User: The target is an integron cassette protein, the Hfx-Cass5 domain-containing protein from Gammaproteobacteria, and the binder is an antibody Fv with heavy (HC) and light (LC) chains.

Target sequence: MEIEEISKVEILDNEEMHIVLASGGKPGYQMIYREASEVYWDNERKSFKAPAPRKWSYADWFHHIVKVTHSCSIKLVLVNSTQWVNVPSEVKAGICAK

Starting Fv: VH: EVQLQQSGPELVKPGASVKMSCKASGYTNTFSFIHWVKQKPGQGLEWIGYIYTGDNLIKYNEKFKGKATLTSDKSSSTAYMELSSLTSEDSAVYYCARGLNLNYWGQGTLVTVSA VL: DIVMTQSPATLSVTPGDRVSLSCRASQSVGNQLHWYRQKSHESPRLLIKYASQLESGIPSRFSGSGSGSDFTLSINSVEPEDVGVYYCQNPNVDRYTFGSGTKLEIK

Predicted complex (target, then binder):
């Protein structure tokens, strides 16, 4: 099980949510798309990402990404130093409640 | 391309309510942050709140809680704001704007509260 | 709440002048500062985002600088069409705040 600290959770101008890894990730993370629909690795931003929400909330998408990465032996962890950028407080609360 | 079309001007009496609309067009993405902004004649801009139409996430400026109610209709790409218990202090132009950075603005809806 | 204080309240200039408009936040906002212009009888228009990023379609004579609590919008050669009120804004997703505004006039 690879432990990956989250350095930043960010909602971009295109309304995608990005989970940025403190480590900068690994080359193999490009293959995440094979495990589940609509979860990708962004190598330029060093982040796991999903599209802007349609039916699911941002918190639902966060938990889905965590579930998918965990099935790939990657444990994403929020830490006290995690930055939250453009994330409404209600979304952060929903992410952190689980 | 992206356009926000707001409903027409309203002349209303004190104590009444008014509901205005903001319809988005020109984009395929029907979900976005839709903000509402108040501007009294000759004065500055005051942020009221937003609704994220994708999951109905709503945020209000505390000053406008109880005054403004934000809703949306996903099927028509239209956001709404209702102002209640109107007084002369509510006479203003109300803008809608789209995006995290308020990139696109509607033309404004003039509300005049007169006895 | 963060208070955004703009100065001067009114700035009268001659076409061709280089001008600077100031925005001061009551606490540090990093680079979280946007600039808008509102021409008379028009809706506001985004000019600069994140302190220094020029929005698409905005003329290059506009630029932004600063970080933390002190920010500047610069126009390197003012044109008559630049008349209007300029607002800074802190785009905090829990509480957006506009500044007091600076009116730009031609002498």
């Amino acid at each position: 099980m690879e432990i990956e600290e989250i350095s930043k959770v960010e909602i971009l101008d295109n309304e995608e949510m990005h989970i940025v890894l403190a480590s900068g990730g690994k080359p193999g993370y490009q293959m995440i798309y094979r495990e589940a629909s609509e979860v990708y690795w962004d190598n330029e931003r060093k982040s796991f990402k999903a599209p802007a929400p349609r039916k699911w909330s941002y918190a639902d998408w966060f938990h889905h990404i965590v579930k998918v990465t965990h099935s790939c032996s990657i444990k994403l962890v929020l830490v006290n130093s995690t930055q939250w950028v453009n994330v409404p407080s209600e979304v952060k609360a929903g992410i952190c409640a689980k | 391309e992206v356009q926000l079309q707001q409903s027409g001007p309203e002349l209303v009496k004190p104590g009444a309510s008014v509901k205005m609309s903001c319809k988005a067009s020109g984009y395929t993405n029907t979900f976005s942050f839709i903000h509402w902004v108040k501007q009294k004649p000759g004065q500055g801009l005051e942020w009221i709140g937003y609704i994220y139409t994708g999951d109905n996430l709503i945020k209000y400026n505390e000053k406008f809680k109880g005054k403004a109610t934000l809703t949306s209709d996903k099927s028509s790409s239209t956001a709404y704001m209702e102002l209640s218990s109107l007084t002369s202090e509510d006479s203003a132009v109300y803008y809608c704007a789209r995006g995290l950075n308020l990139n696109y603005w509607g033309q404004g809806t003039l509300v005049t509260v007169s006895a | 709440d963060i208070v955004m204080t703009q100065s001067p309240a009114t700035l009268s200039v001659t076409p061709g002048d280089r001008v600077s408009l100031s925005c001061r936040a009551s606490q540090s906002v990093g680079n979280q500062l946007h600039w808008y212009r509102q021409k008379s009888h028009e809706s506001p228009r985004l000019l600069i985002k994140y302190a220094s990023q020029l929005e698409s379609g905005i003329p290059s004579r506009f630029s932004g600088s600063g970080s933390g609590s002190d920010f500047t919008l610069s126009i390197n050669s003012v044109e008559p069409e630049d008349v209007g009120v300029y607002y800074c804004q802190n785009p905090n997703v829990d509480r957006y705040t506009f500044g007091s505004g600076t009116k730009l006039e031609i002498k």

Where is the site?

Advisor: It spans three stretches of the target: Ile11 to Glu15, Pro53 to Tyr58, and Asn86 to Glu90. Numbering runs sequentially along each chain, not by an antibody scheme. The structures are modeled, so every binding effect is a prediction rather than a measurement.

User: Does HC Tyr52Phe + LC Tyr50Phe improve or worsen binding?

Advisor: It is predicted to worsen it greatly. HC Tyr52 hydrogen-bonds to target Glu15, and LC Tyr50 to target Asp13. Phenylalanine lacks the hydroxyl for either bond, and no reliable pose emerges, though neither mutation can be blamed individually.

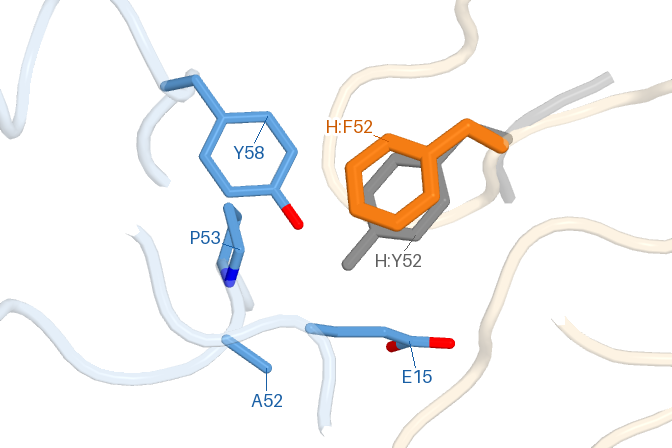
HC Tyr52Phe near target Glu15, Pro53 and Tyr58, with the old side chain gray, the new one orange and target residues blue. Here and below, any dashes link polar atoms that lie close in one sampled model; the description keeps to bonds found in a majority of the models.

User: Does the HC Gly54Ser variant bind less or more avidly than the running best, our starting design?

Advisor: More avidly, by prediction, so it becomes the running best. Gly54 in CDR-H2 only grazes target Arg54. Serine packs against target Pro53 and hydrogen-bonds to its backbone, suggesting that a small polar group can anchor this loop.

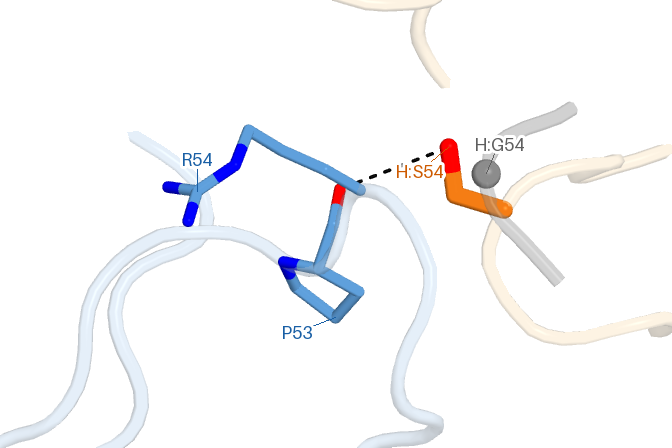
HC Gly54Ser beside target Pro53 and Arg54.

User: Is HC Thr30Arg + HC Ser32Ala likely to be harmful?

Advisor: Yes, it is predicted to be very harmful. In CDR-H1, Thr30 has no stable contact, while Ser32 hydrogen-bonds to target Glu15. The variant has no convincing placement, perhaps because alanine forfeits that bond or arginine is too bulky.

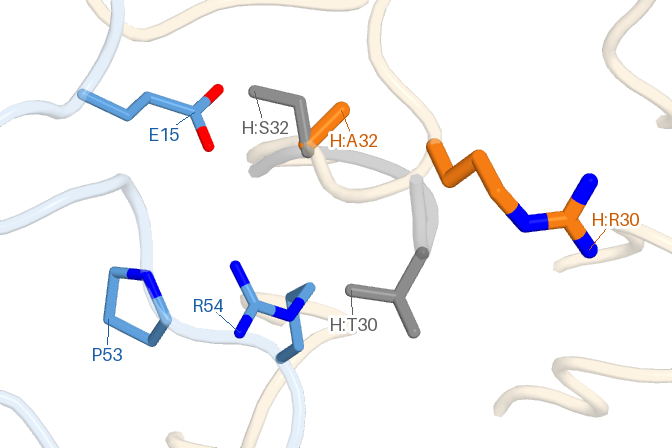
HC Thr30Arg + HC Ser32Ala overlaid on the earlier pose, near target Glu15, Pro53 and Arg54.

User: Does HC Tyr52Lys + LC Asp94Glu gain or lose affinity?

Advisor: It loses much of its predicted affinity, and its pose is uncertain. Lysine puts a charge where HC Tyr52 packs against target Glu15, Pro53 and Tyr58. LC Asp94 in CDR-L3 hydrogen-bonds to target Ser89, and the longer glutamate may disturb that fit or approach the like-charged target Glu90.

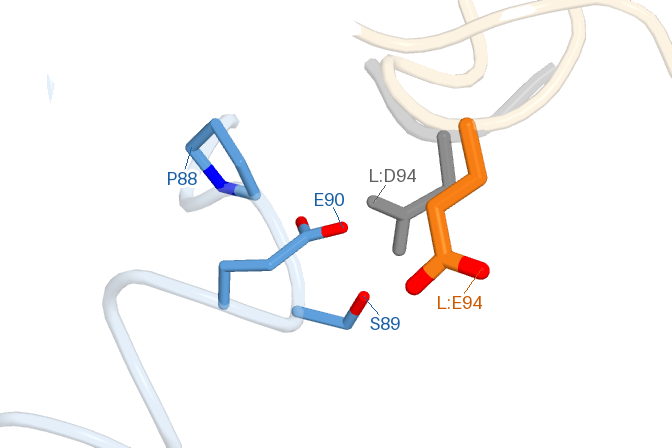
LC Asp94Glu overlaid on the earlier pose, by target Pro88, Ser89 and Glu90.

User: How would you describe the impact of HC Leu100Gln?

Advisor: Strongly negative in the model, with no dependable pose. Leu100 in CDR-H3 only brushes target Ile11 and Leu12. A polar amide may suit these hydrophobic neighbors poorly, but such light contacts don't explain so large a loss.

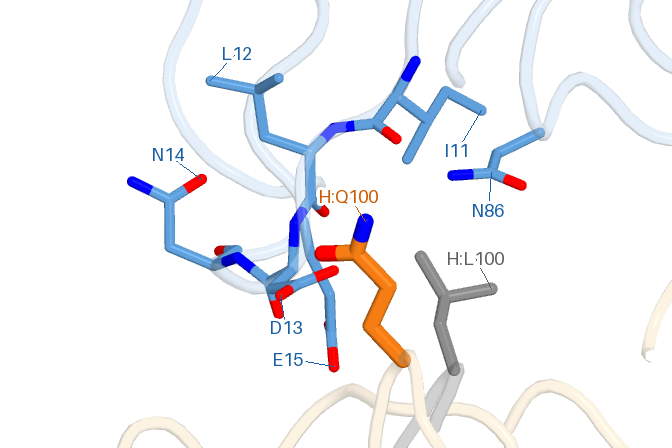
HC Leu100Gln overlaid on the earlier pose, near target Ile11, Leu12 and Asp13.

User: Can you tell me whether LC Val93Thr improves or worsens binding?

Advisor: It is expected to worsen it. Val93 rests against target Asn86, Val87 and Pro88. Threonine loses the Val87 contact, and neighboring LC Asp94 lets go of target Pro88. Since the swap trades a methyl for a hydroxyl, this patch probably prefers a nonpolar partner.

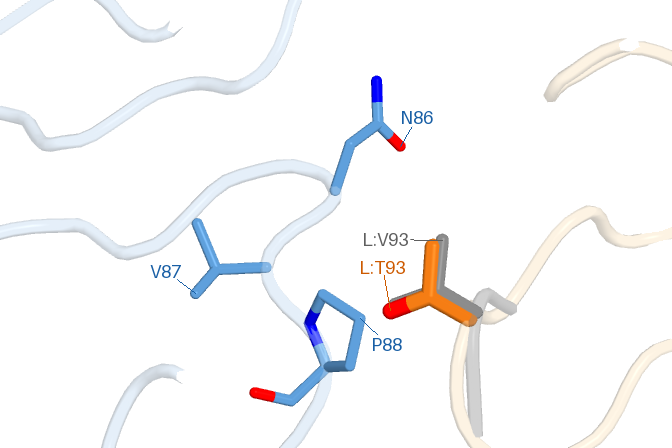
LC Val93Thr against target Asn86, Val87 and Pro88.

User: Does HC Ser54Asp + LC Asp94Gln bind less or more avidly than the running best?

Advisor: Far less avidly in the model, which finds no trustworthy pose. Aspartate cannot donate a side-chain hydrogen bond to the target Pro53 backbone as serine can. Glutamine removes the charge near target Glu90, but may be too long to keep LC Asp94's bonds to target Ser89.

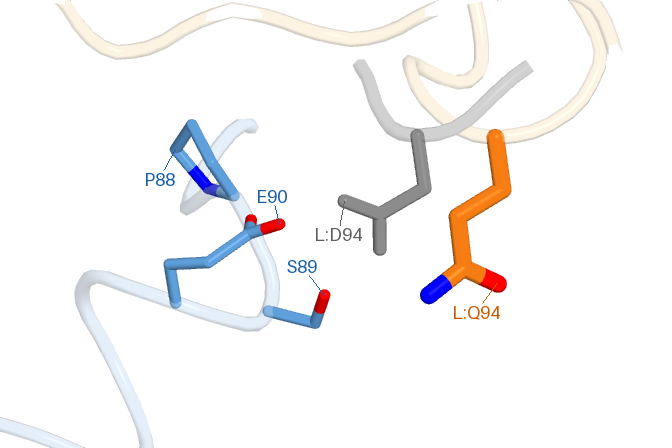
LC Asp94Gln overlaid on the earlier pose, beside target Ser89 and Glu90.

User: Is HC Phe33Trp + HC Tyr52Met likely to hurt binding?

Advisor: No, it is predicted to help, and it becomes the running best. The larger tryptophan keeps phenylalanine's contact with target Glu15 and also reaches target Pro88. Methionine gives up tyrosine's Glu15 and Pro53 contacts, packing against target Tyr58 and Val91, while HC Arg98 gains a salt bridge to Glu15. Tyrosine's hydrogen bond thus seems dispensable in this pairing, though the credit cannot be divided.

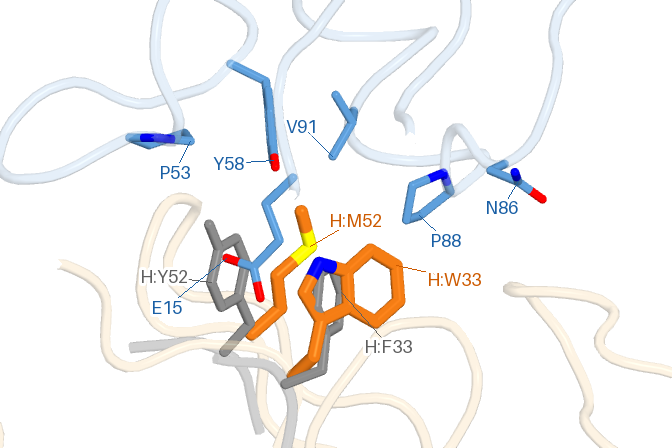
HC Phe33Trp + HC Tyr52Met among target Glu15, Tyr58, Pro88 and Val91.

User: Does HC Tyr50Ala + HC Ser54Gly gain or lose affinity?

Advisor: The predicted loss is large, and the pose is unresolved. Glycine removes serine's packing against target Pro53, undoing an earlier gain. HC Tyr50 only skims target Pro88, but its ring may support the surrounding loops in a way alanine cannot.

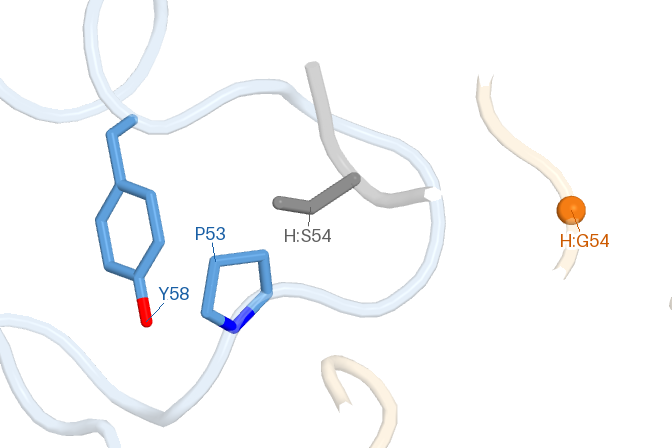
HC Ser54Gly overlaid on the earlier pose, near target Pro53 and Tyr58.

User: What is the impact of HC Thr30Ile + HC Arg98Glu?

Advisor: Sharply negative, by prediction. In the running best, Thr30 hydrogen-bonds to target Glu15 and touches target Ala52, whereas isoleucine merely grazes Glu15. Glutamate replaces Arg98's salt bridge with a like charge beside Glu15. That carboxylate loses two partners, a plausible cause.

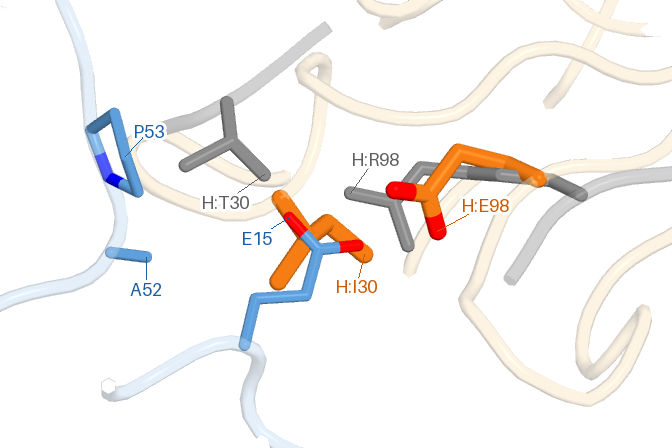
HC Thr30Ile + HC Arg98Glu around target Glu15, Ala52 and Pro53.

User: Can you tell me whether HC Thr53Ser improves or worsens binding to the target?

Advisor: Neither; it looks neutral in the model, so the running best stays. Neither residue holds a lasting target contact, and HC Met52's lost contact with target Val91 appears to cost little.

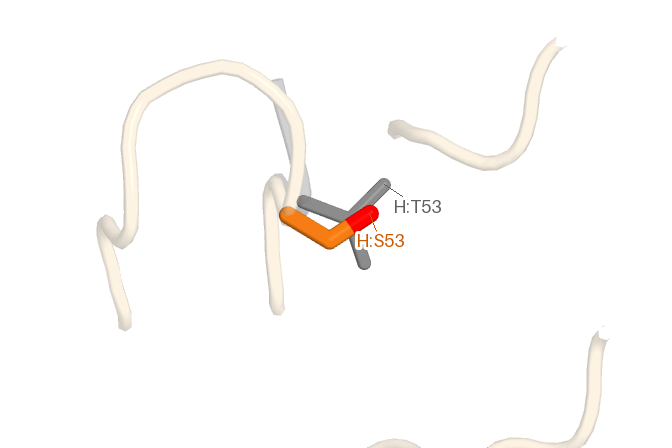
HC Thr53Ser, with no target residue close enough to draw.

User: Does HC Leu100Ile + LC Asp94Thr bind less or more avidly?

Advisor: Much less avidly, as computed, and without a credible pose. HC Leu100 now packs against target Asn86, and isoleucine changes its shape while staying hydrophobic. Threonine may fail to reproduce LC Asp94's bonds to the side chain and backbone of target Ser89.

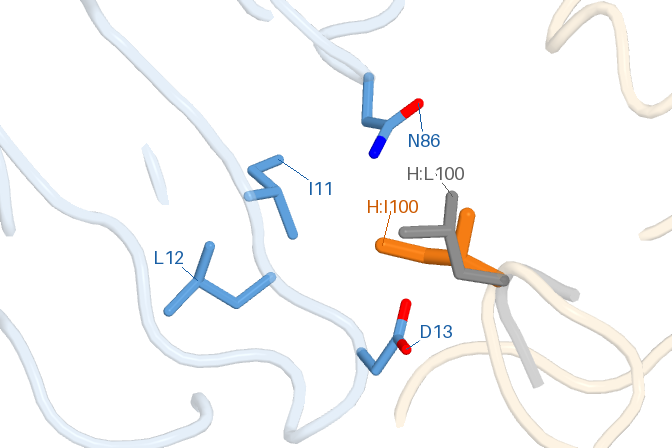
HC Leu100Ile near target Leu12, Asp13 and Asn86.

User: Is LC Tyr50Ser + LC Asp94Ser likely to be harmful?

Advisor: Yes, severely so in the prediction. Ser50 in CDR-L2 loses tyrosine's hydrogen bond and hardly reaches target Asp13. Ser94 loses aspartate's bonds to target Ser89. Both serines are probably too short, and CDR-H2 sheds contacts too.

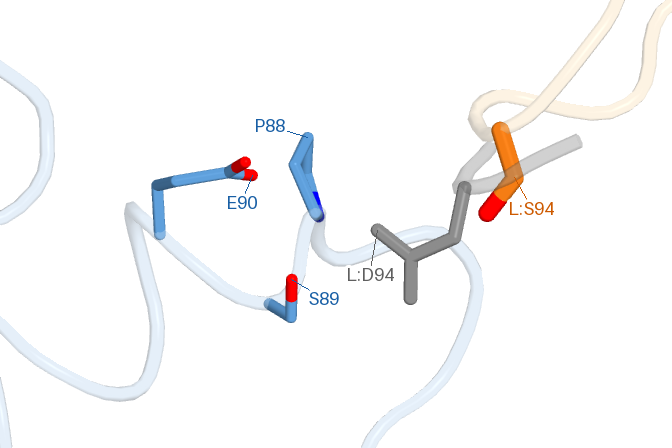
LC Asp94Ser beside target Pro88, Ser89 and Glu90.

User: Does HC Asp55Ser + HC Leu100Ile gain or lose affinity?

Advisor: It gains predicted affinity and becomes the running best. The pose shifts: Asp55 lies against target Ser57, Tyr58 and Val91, whereas serine hydrogen-bonds to target Glu15 and the Pro53 backbone. Removing a negative charge plausibly permits this approach to Glu15.

Ile100 keeps leucine's contact with target Asn86, adds target Leu12 and Asp13, and bonds to Asp13 through its own backbone. HC Trp33 moves toward those two residues as well. Isoleucine seems acceptable here, casting suspicion on LC Asp94Thr in its earlier pairing.

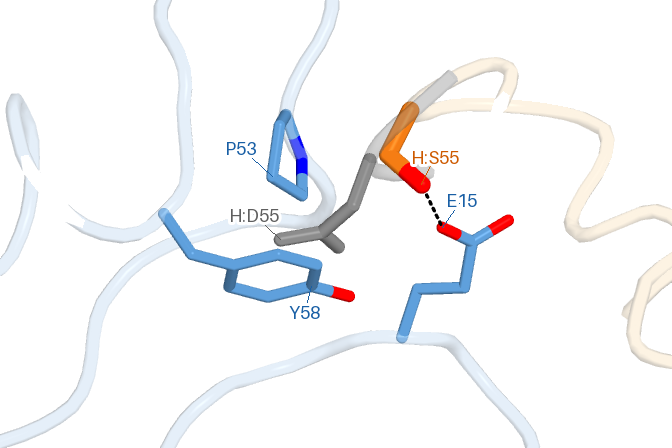
HC Asp55Ser near target Glu15, Pro53 and Tyr58, with the old binder overlaid on the new pose.

User: How would you describe the impact of HC Ser55Asp + LC Val93Pro?

Advisor: Heavily negative, as modeled. The pose shifts as aspartate abandons target Glu15 and Pro53 and returns to target Ser57, Tyr58 and Val91. HC Trp33 loses its bond to target Leu12. Proline keeps valine's contacts with target Asn86, Val87 and Pro88, so aspartate is the likelier cause, though it is not tested alone.

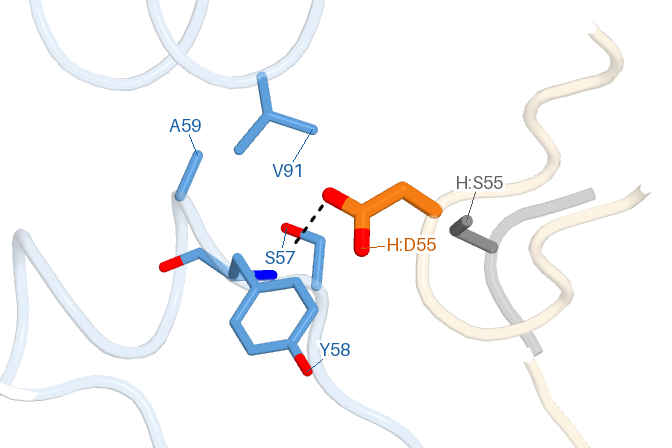
HC Ser55Asp near target Ser57, Tyr58 and Val91, with the old binder overlaid on the new pose.

User: Which design is best overall?

Advisor: The one carrying HC Phe33Trp + Tyr52Met + Gly54Ser + Asp55Ser + Leu100Ile, with the LC unchanged. It is predicted to bind far better than the start, with a confidently modeled interface.

Its sequence: VH: EVQLQQSGPELVKPGASVKMSCKASGYTNTFSWIHWVKQKPGQGLEWIGYIMTSSNLIKYNEKFKGKATLTSDKSSSTAYMELSSLTSEDSAVYYCARGINLNYWGQGTLVTVSA VL: DIVMTQSPATLSVTPGDRVSLSCRASQSVGNQLHWYRQKSHESPRLLIKYASQLESGIPSRFSGSGSGSDFTLSINSVEPEDVGVYYCQNPNVDRYTFGSGTKLEIK

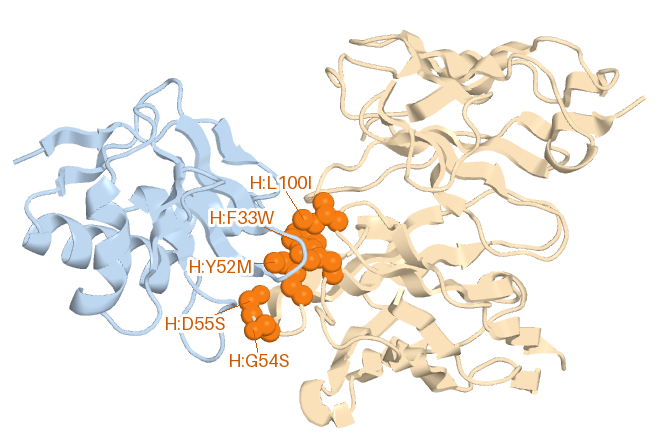
The final complex, with the target pale blue, the binder pale orange and side chains that differ from the start as orange spheres.

User: What does this target want from a binder?

Advisor: The predictions favor small, uncharged hydrogen-bonding residues around target Glu15 and Pro53: serines at HC 32, 54 and 55, helped by the CDR-H2 backbone. They favor hydrophobic packing from HC Trp33 and Ile100 at target Leu12 and Asp13, HC Met52 at target Tyr58, and LC Val93 at target Asn86 to Pro88. HC Lys59 supplies a salt bridge to target Glu90, and LC Asp94 bonds to target Ser89 despite the nearby like charge.

They disfavor glutamine at HC 100 and threonine at LC 93. Acidic residues near target Glu15 or Pro53 and replacements for LC Tyr50 or Asp94 also look worth avoiding, although that evidence comes only from paired mutations.